The starting design is a 63-residue helical minibinder that lays its second and third helices against the CBM3 domain of an endoglucanase from Bacillus subtilis.

Target sequence: QENGISVQYRAGDGSMNSNQIRPQLQIKNNGNTTVDLKDVTARYWYKAKNKGQNFDCDYAQIGCGNVTHKFVTLHKPKQGADTYLELGFKNGTLAPGASTGNIQLRLHNDDWSNYAQSGDYSFFKSNTFKTTKKITLYDQGKLIWGTEPN

Starting binder sequence: SLEDLLREMEGSGDMQARINAKDIRRMYASGAARSAEVQENIQAMSNEGRELLQQDRQQQRRQ

This is the structural model for those sequences.
Amino acid sequence: QENGISVQYRAGDGSMNSNQIRPQLQIKNNGNTTVDLKDVTARYWYKAKNKGQNFDCDYAQIGCGNVTHKFVTLHKPKQGADTYLELGFKNGTLAPGASTGNIQLRLHNDDWSNYAQSGDYSFFKSNTFKTTKKITLYDQGKLIWGTEPN
Amino acid sequence: SLEDLLREMEGSGDMQARINAKDIRRMYASGAARSAEVQENIQAMSNEGRELLQQDRQQQRRQ
Repeated sequence: QENGISVQYRAGDGSMNSNQIRPQLQIKNNGNTTVDLKDVTARYWYKAKNKGQNFDCDYAQIGCGNVTHKFVTLHKPKQGADTYLELGFKNGTLAPGASTGNIQLRLHNDDWSNYAQSGDYSFFKSNTFKTTKKITLYDQGKLIWGTEPN
Repeated sequence: SLEDLLREMEGSGDMQARINAKDIRRMYASGAARSAEVQENIQAMSNEGRELLQQDRQQQRRQ
């Protein structure tokens, strides 16, 4: 927050058990220098329980075509996470004080089985955007916002 | 029929209705719809779709 970029989150689907996870994110530049989005990644930490994962971008103010993704299975599961979704961006900048605006995402298992969102490290039930340190941000791979799960 | 409902949802101006229809079709195409859990989700998504279509029709009549 005091050192540049931060992330705001709300749950598009706040259900504790759901066939889809729907994180909505905004990344804001709170610093005094322009941030290059191609250097920024965000990680959403959750439990995939060894199932193949699928991604949709439903809406992004910066354009869904600008949003990249990959799923990373943790070698050793952590509290509330065995997987993270890593978001990235192809281009764009955030001037001081600027935000990406809304980014609305949707995840589902290969077999469309339910997730248990309760206890996922990054998840909390909120219908308004709130700043969170449980979604982590990186600049060229270096952690600059938030706290990774243990 | 479910197929009739899905076609109507796909043509809806409501983004959530279109998403629900797309995902129901994906569930059938993948074979996941054989699961009782997935069938329960399909029923819930279909019911939500019907409600969204009804709300959309009511807004169009008032405008």

Helix 2 crosses a charged patch on the target's strands, where the binder's Lys22 and Arg26 pair with target Asp56, and its Asp23 with target Arg106. Nearby, Trp112 on a target loop is surrounded by binder Asp23, Arg26, Met27, Ala32 and Val38. From helix 3, Glu37 and Asn41 hydrogen-bond to target Asn114. Every structure and effect here is predicted, with no binding measurements behind it. Substitutions are always in the binder, and each variant is built on and compared with the current lead, initially this design.

The first variant changes methionine 15 to phenylalanine and methionine 45 to leucine. Met15 only grazes target Asp58 and Gln104, and Met45 target Asn19 and Gln20. By the model, the variant is far less likely to bind. It has no reliable placement on the target, so contacts cannot explain the loss.

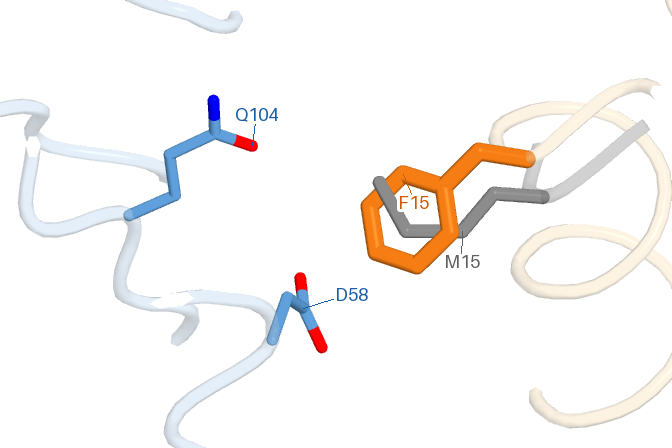
Methionine 15 to phenylalanine beside target Asp58 and Gln104, with the old side chain gray, the new one orange and target residues blue. Only one of the repeated predictions is pictured each time, with dashes for its possible hydrogen bonds; only those that persist from model to model count as bonds in the text.

Next come arginine 26 to phenylalanine and asparagine 41 to histidine. Arg26 pairs with target Asp56 and lies against Trp112, while Asn41 touches target Asn19 and bonds to Asn114. Predicted binding becomes much less likely, and no dependable pose emerges. Losing polar anchors on both helices is a plausible cause.

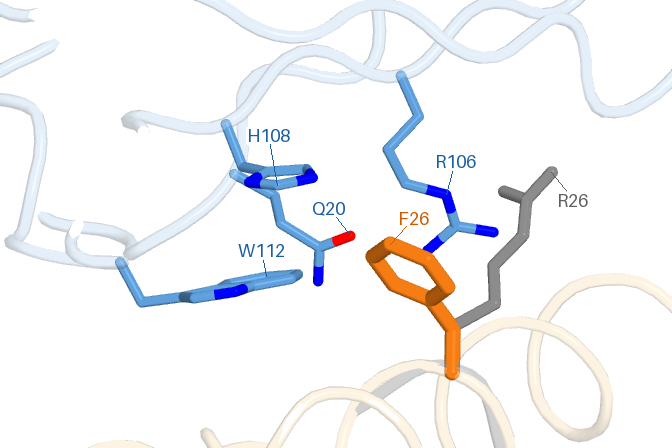
Arginine 26 to phenylalanine, with the old binder overlaid on the new pose, near target Gln20, Arg106, His108 and Trp112.

Aspartate 23 to serine is tried alone. Besides pairing with target Arg106, the aspartate bonds to the target's Gln20, touches its Trp112 and sits near its like-charged Asp56. The modelled chance of binding drops steeply, leaving the pose uncertain. Perhaps the acid is needed to offset the positive charge that binder Lys22 and Arg26 bring close to target Arg106.

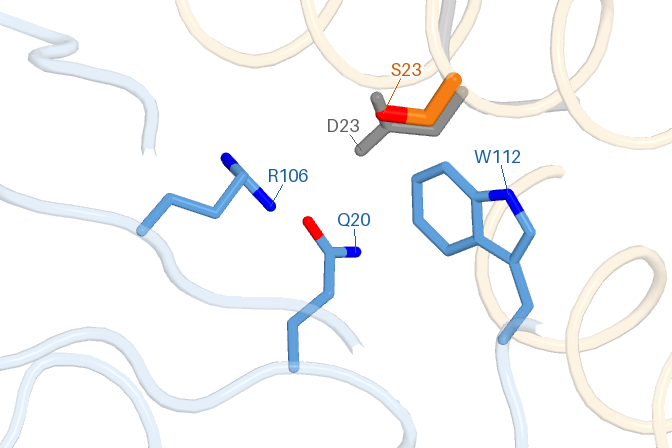
Aspartate 23 to serine, with target Gln20, Arg106 and Trp112.

Arginine 26 to tyrosine replaces the side chain linking target Asp56 and Trp112. The model finds this variant far less likely to bind and cannot place it securely. A ring could still lie against tryptophan, but it cannot form the salt bridge, which probably matters.

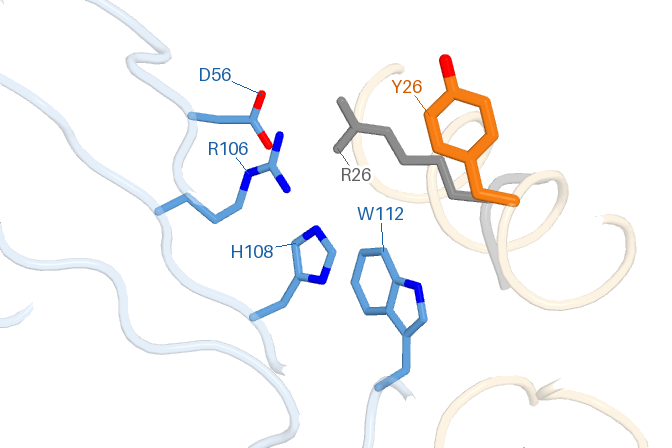
Arginine 26 to tyrosine, with target Asp56, Arg106, His108 and Trp112.

Arginine 26 to histidine comes with methionine 45 to threonine, altering the same salt bridge and the faint contact with target Asn19 and Gln20. Binding is predicted to be much less likely, with no settled pose. Histidine, short and mostly neutral, seems a poor partner for target Asp56, though the threonine may contribute.

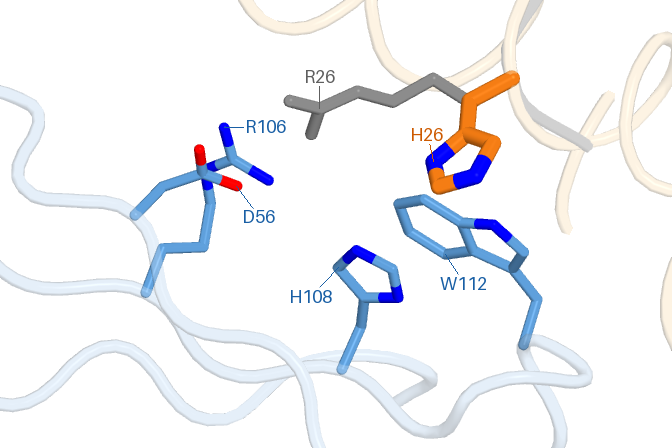
Arginine 26 to histidine, with target Asp56, Arg106, His108 and Trp112.

Lysine 22 to glutamine is paired with aspartate 23 to serine. Each old residue meets both an opposite and a like charge: Lys22 pairs with target Asp56 near Arg106, and Asp23 does the reverse. The pair is slightly more likely to bind, by the model, and becomes the current lead. Gln22 hydrogen-bonds to target Arg106, while Ser23 keeps the contacts with target Gln20 and Trp112. Since serine alone fared badly, removing the acid appears tolerable once the neighbouring positive charge goes too.

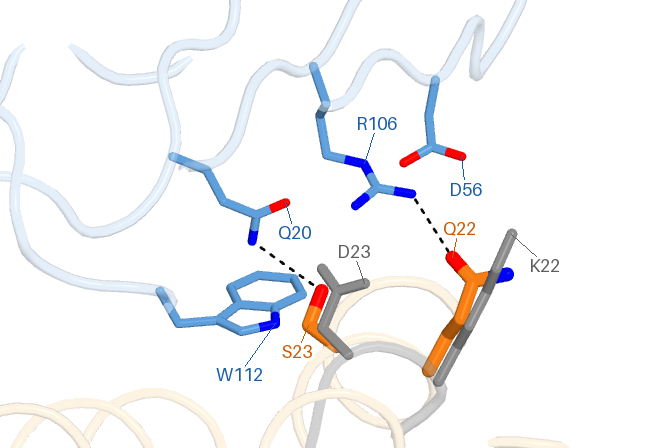
Lysine 22 to glutamine and aspartate 23 to serine, with target Gln20, Asp56, Arg106 and Trp112.

Methionine 15 to phenylalanine now accompanies glutamine 16 to glutamate. Met15 skims target Asp58 and Gln104, and Gln16 hydrogen-bonds to target Arg22. The predicted likelihood of binding edges up, and both substitutions are kept. Glu16 makes a salt bridge with that arginine, and Phe15 rests on target Asp58, which binder Ile19 releases. Either the charge pairing or the ring's broader surface could account for the gain.

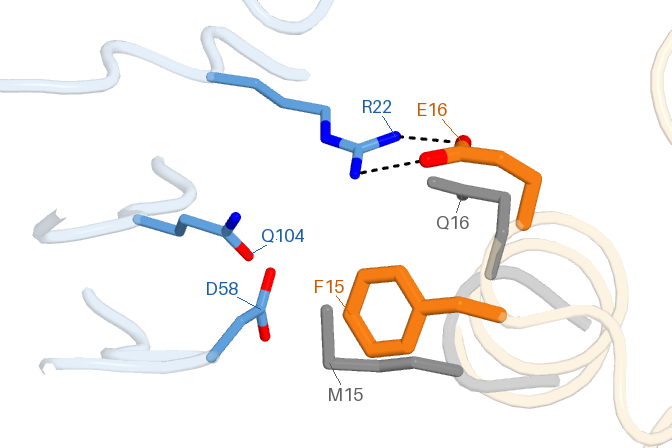
Methionine 15 to phenylalanine and glutamine 16 to glutamate, with target Arg22, Asp58 and Gln104.

Phenylalanine 15 to histidine and alanine 32 to histidine change the ring on target Asp58 and the small loop residue against target Asp111 and Trp112. The model rates this variant less likely to bind. His15 keeps its predecessor's contact, but His32 touches only Asp111, and binder Val38 also leaves Trp112. Despite some new contacts elsewhere, a loosened enclosure of the tryptophan may be the cost.

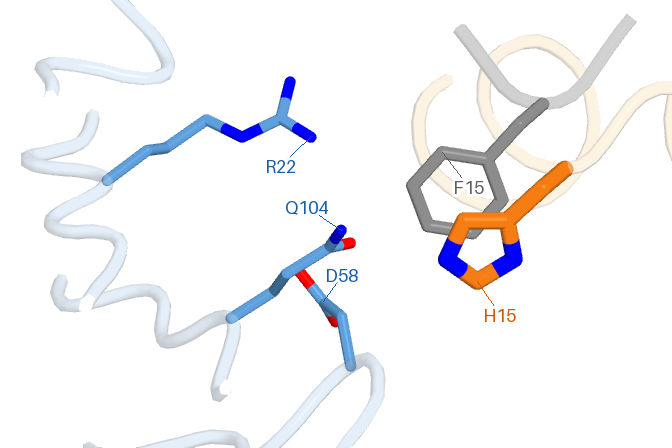
Phenylalanine 15 to histidine, with target Arg22, Asp58 and Gln104.

Methionine 45 to leucine alters a helix 3 residue that only brushes target Asn19 in the current lead. Binding becomes more likely in the model, and the leucine is carried forward. It scarcely reaches target Gln20, so its effect is probably indirect, through how the helices settle. Binder Ser23 gains a bond to target Arg106, Asn41 gains one to the backbone of target Asn19, and Ile19 returns to target Asp58, though a few other contacts lapse. Phe15 and Leu45, which together harmed the starting design, now coexist in the lead, so their surroundings evidently matter.

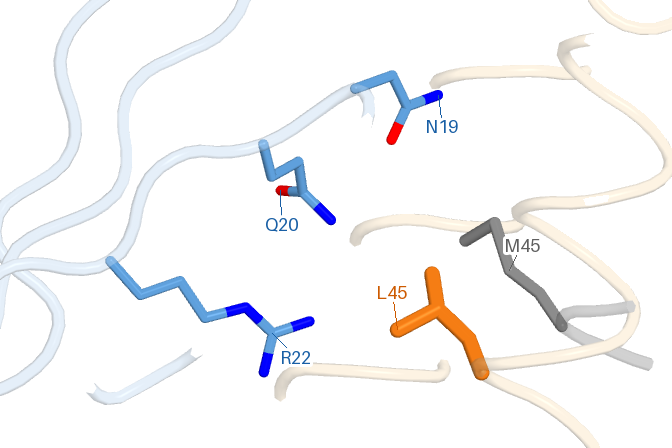
Methionine 45 to leucine, with target Asn19, Gln20 and Arg22.

Serine 23 to aspartate restores the original acid where the hydroxyl bonds to target Gln20 and Arg106. This makes predicted binding far less likely, and no trustworthy pose is found. With binder Lys22 gone, the acid may lack a counterweight near target Asp56.

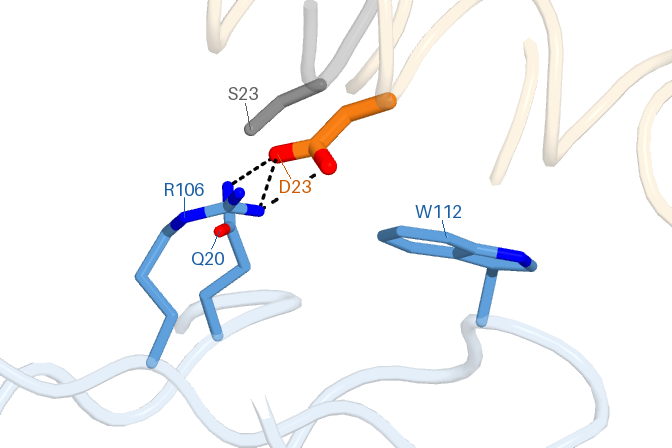
Serine 23 to aspartate, with target Gln20, Arg106 and Trp112.

Leucine 45 to tryptophan enlarges a residue that hardly meets target Gln20. By the model, the chance of binding falls sharply. The tryptophan bonds to target Asn19 and lies on target Gln20 and Arg22, and other contacts appear, but binder Gln22 and Ser23 lose target Arg106 and Phe15 leaves target Asp58. The bulk seems to win contacts at the expense of helix 2's seating.

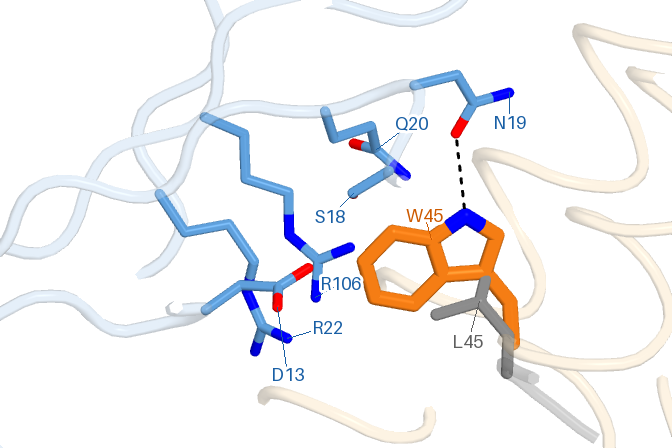
Leucine 45 to tryptophan, with target residues including Asn19, Gln20, Arg22 and Arg106.

Another variant combines asparagine 20 to aspartate with serine 23 to aspartate. Asn20 sits at the fringe of target Arg22, and Ser23 bridges target Gln20 and Arg106. The result is much less likely to bind, according to the model, and has no clear pose. Asp23 alone was enough for such a loss, so Asp20's role is unknown.

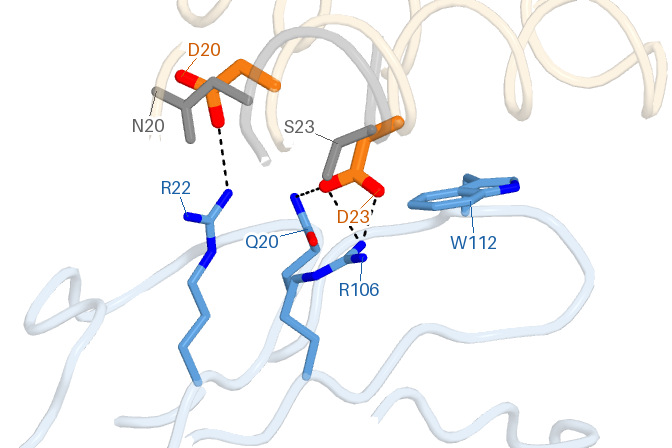
Asparagine 20 to aspartate and serine 23 to aspartate, with target Gln20, Arg22, Arg106 and Trp112.

Serine 23 to threonine and glutamate 37 to histidine alter that same bridge and a bond to the backbone of target Asn114. Computed prospects of binding are far lower, and the placement is unresolved. Threonine's methyl might crowd the site, or histidine might miss the backbone; the two cannot be separated.

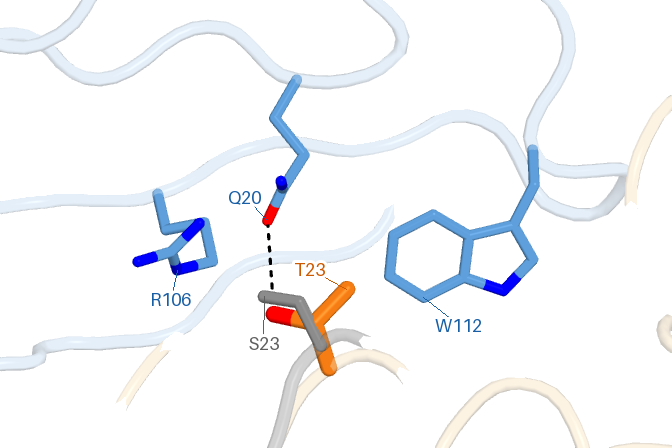
Serine 23 to threonine, with target Gln20, Arg106 and Trp112.

Isoleucine 19 to leucine is tried with asparagine 41 to threonine. Ile19 lies across target Asp58 and Arg106, and Asn41 bonds to the target's Asn114 and Asn19 backbone. The model judges binding far less likely. Leu19 keeps the same partners, but Thr41 makes neither hydrogen bond, and binder Gln22 loses target Arg106. Threonine may be too short to span the two loops, although leucine's different shape could also matter.

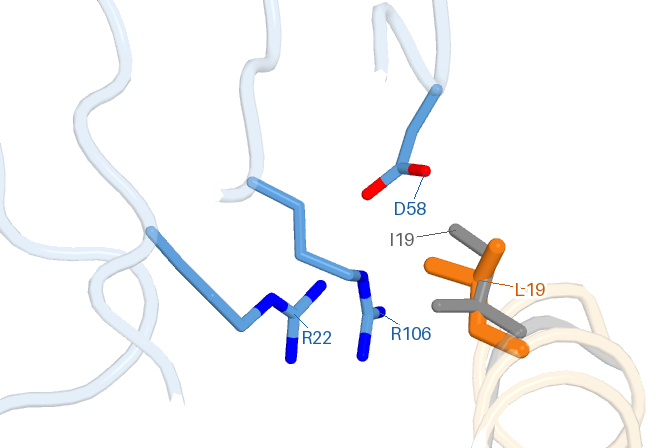
Isoleucine 19 to leucine, with target Arg22, Asp58 and Arg106.

Methionine 27 to serine and serine 30 to methionine swap two residues near target Trp112, which Met27 presses against and Ser30 just reaches. The swap leaves the design much less likely to bind in the model, without a credible pose. Presumably a methionine one turn along cannot replace the hydrophobic cover at position 27.

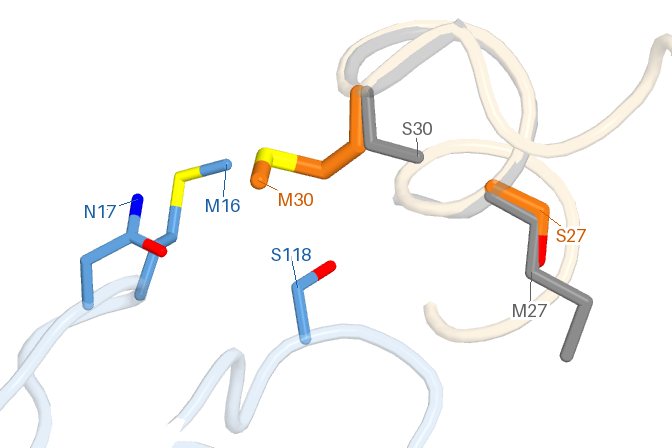
Methionine 27 to serine and serine 30 to methionine, with the old binder overlaid on the new pose, near target Met16, Asn17 and Ser118.

Serine 23 to glutamine and glutamate 37 to tyrosine replace the partners of target Gln20 and Arg106 and of the target's Asn114 backbone. Predicted binding is far less likely, and the binder finds no definite position. Both side chains grow, which may spoil closely spaced hydrogen bonds.

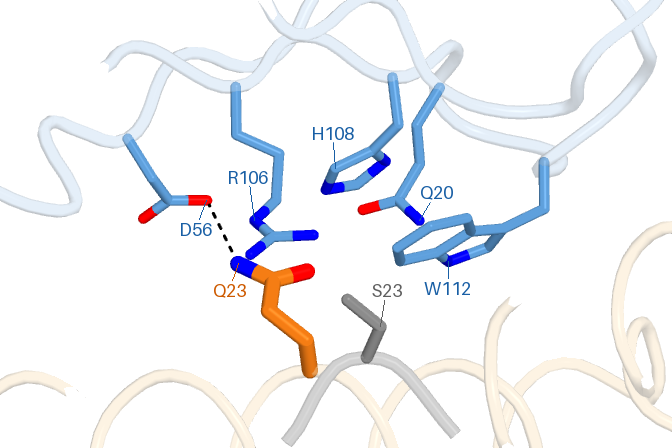
Serine 23 to glutamine, with target Gln20, Asp56, Arg106, His108 and Trp112.

Alanine 32 to tyrosine joins leucine 45 to tryptophan, where the old residues touch target Trp112 and, faintly, Gln20. The modelled likelihood of binding plunges, with no convincing pose. Trp45 was already damaging alone, so this says little about the tyrosine.

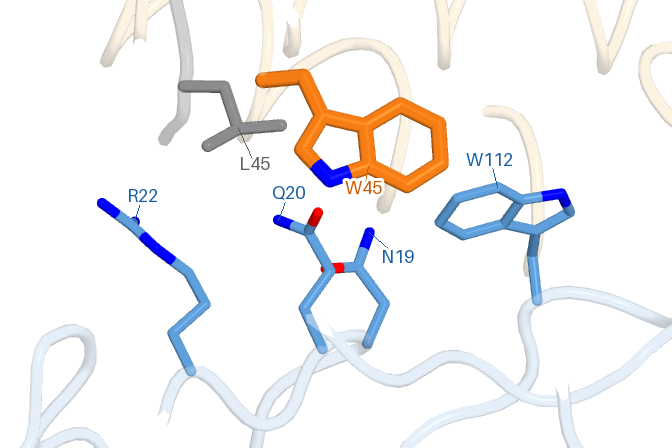
Leucine 45 to tryptophan, with target Asn19, Gln20, Arg22 and Trp112.

Asparagine 41 to glutamine lengthens the amide that links target Asn19 and Asn114. This variant is slightly less likely to bind, by the model, so the current lead stays. Gln41 still bonds to target Asn114 and touches target Ser18 and Asn19, but the backbone bonds from binder positions 41 and 37 disappear. The extra methylene probably makes the fit a little less exact.

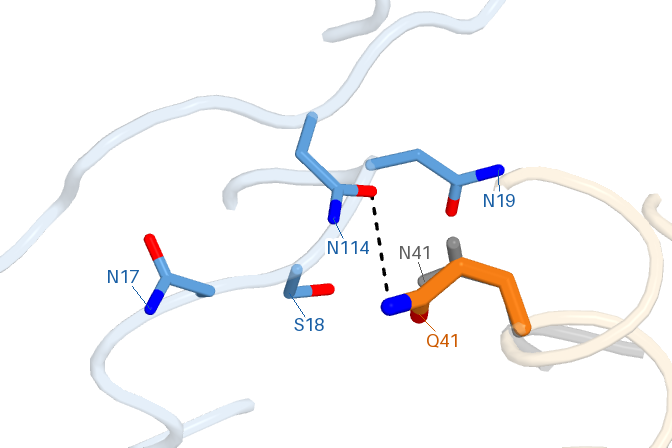
Asparagine 41 to glutamine, with target Asn17, Ser18, Asn19 and Asn114.

Phenylalanine 15 to methionine and serine 23 to aspartate return two positions to their starting residues. Phe15 now rests on target Asp58 and Tyr59, and Ser23 bonds to target Gln20 and Arg106. The model makes binding much less likely. Asp23 recovers its salt bridge with target Arg106, but Met15 makes only glancing contact, and binder Asn41 loses the backbone of target Asn19. As in the other returns to aspartate, the acid seems unsuited to this background, here even with its salt bridge formed.

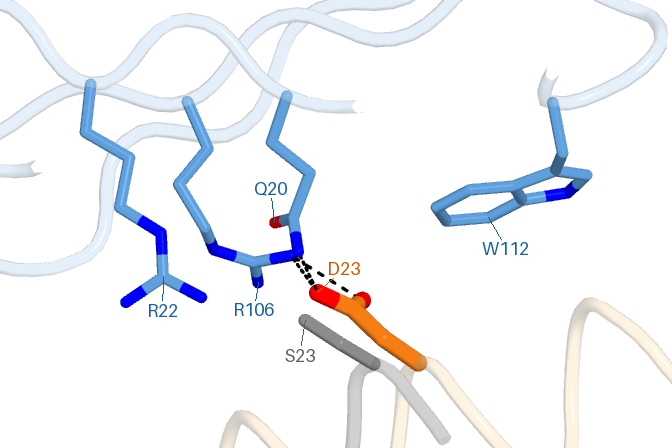
Serine 23 to aspartate, with target Gln20, Arg22, Arg106 and Trp112.

The best design overall carries methionine 15 to phenylalanine, glutamine 16 to glutamate, lysine 22 to glutamine, aspartate 23 to serine and methionine 45 to leucine. By the model it is far more likely to bind than the start, though its predicted interface is only moderately confident.

Final binder sequence: SLEDLLREMEGSGDFEARINAQSIRRMYASGAARSAEVQENIQALSNEGRELLQQDRQQQRRQ

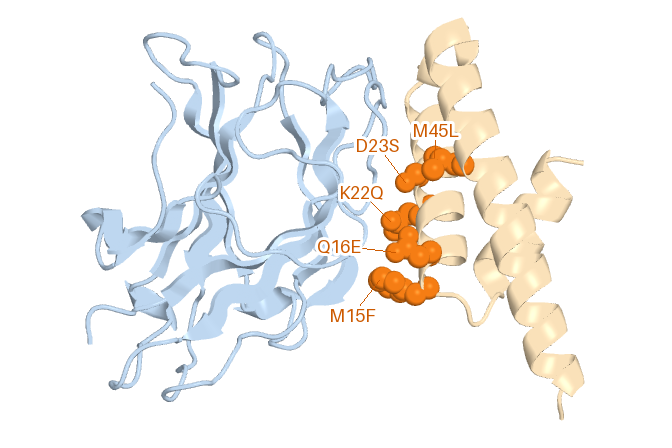
The final complex, with the target pale blue, the binder pale orange and side chains that differ from the start as orange spheres.

Against this target, the predictions favor a binder that meets the Asp56 and Arg106 patch with Arg26 and a neutral pair of hydrogen-bonding residues, Gln22 and Ser23, introduced together. Along the same helix, they favor Ile19 and an aromatic Phe15 over target Asp58, with Glu16 facing target Arg22, although the gains at 15 and 16 were seen only jointly. Target Trp112 is best kept enclosed by binder Arg26, Met27, a small Ala32 and Val38. On helix 3, Glu37 and Asn41 supply hydrogen bonds to the target's loops, and leucine is preferred at the marginal position 45.

The predictions disfavor rings in place of Arg26, aspartate at 23 once Lys22 is gone, tryptophan at 45 and, mildly, a longer amide at 41. Larger residues at 23 and 32, rings at 37 and shorter residues at 27 and 41 also look unpromising, though these were tried only alongside other substitutions. Balanced charge and well-placed hydrogen bonds appear to count for more here than added bulk.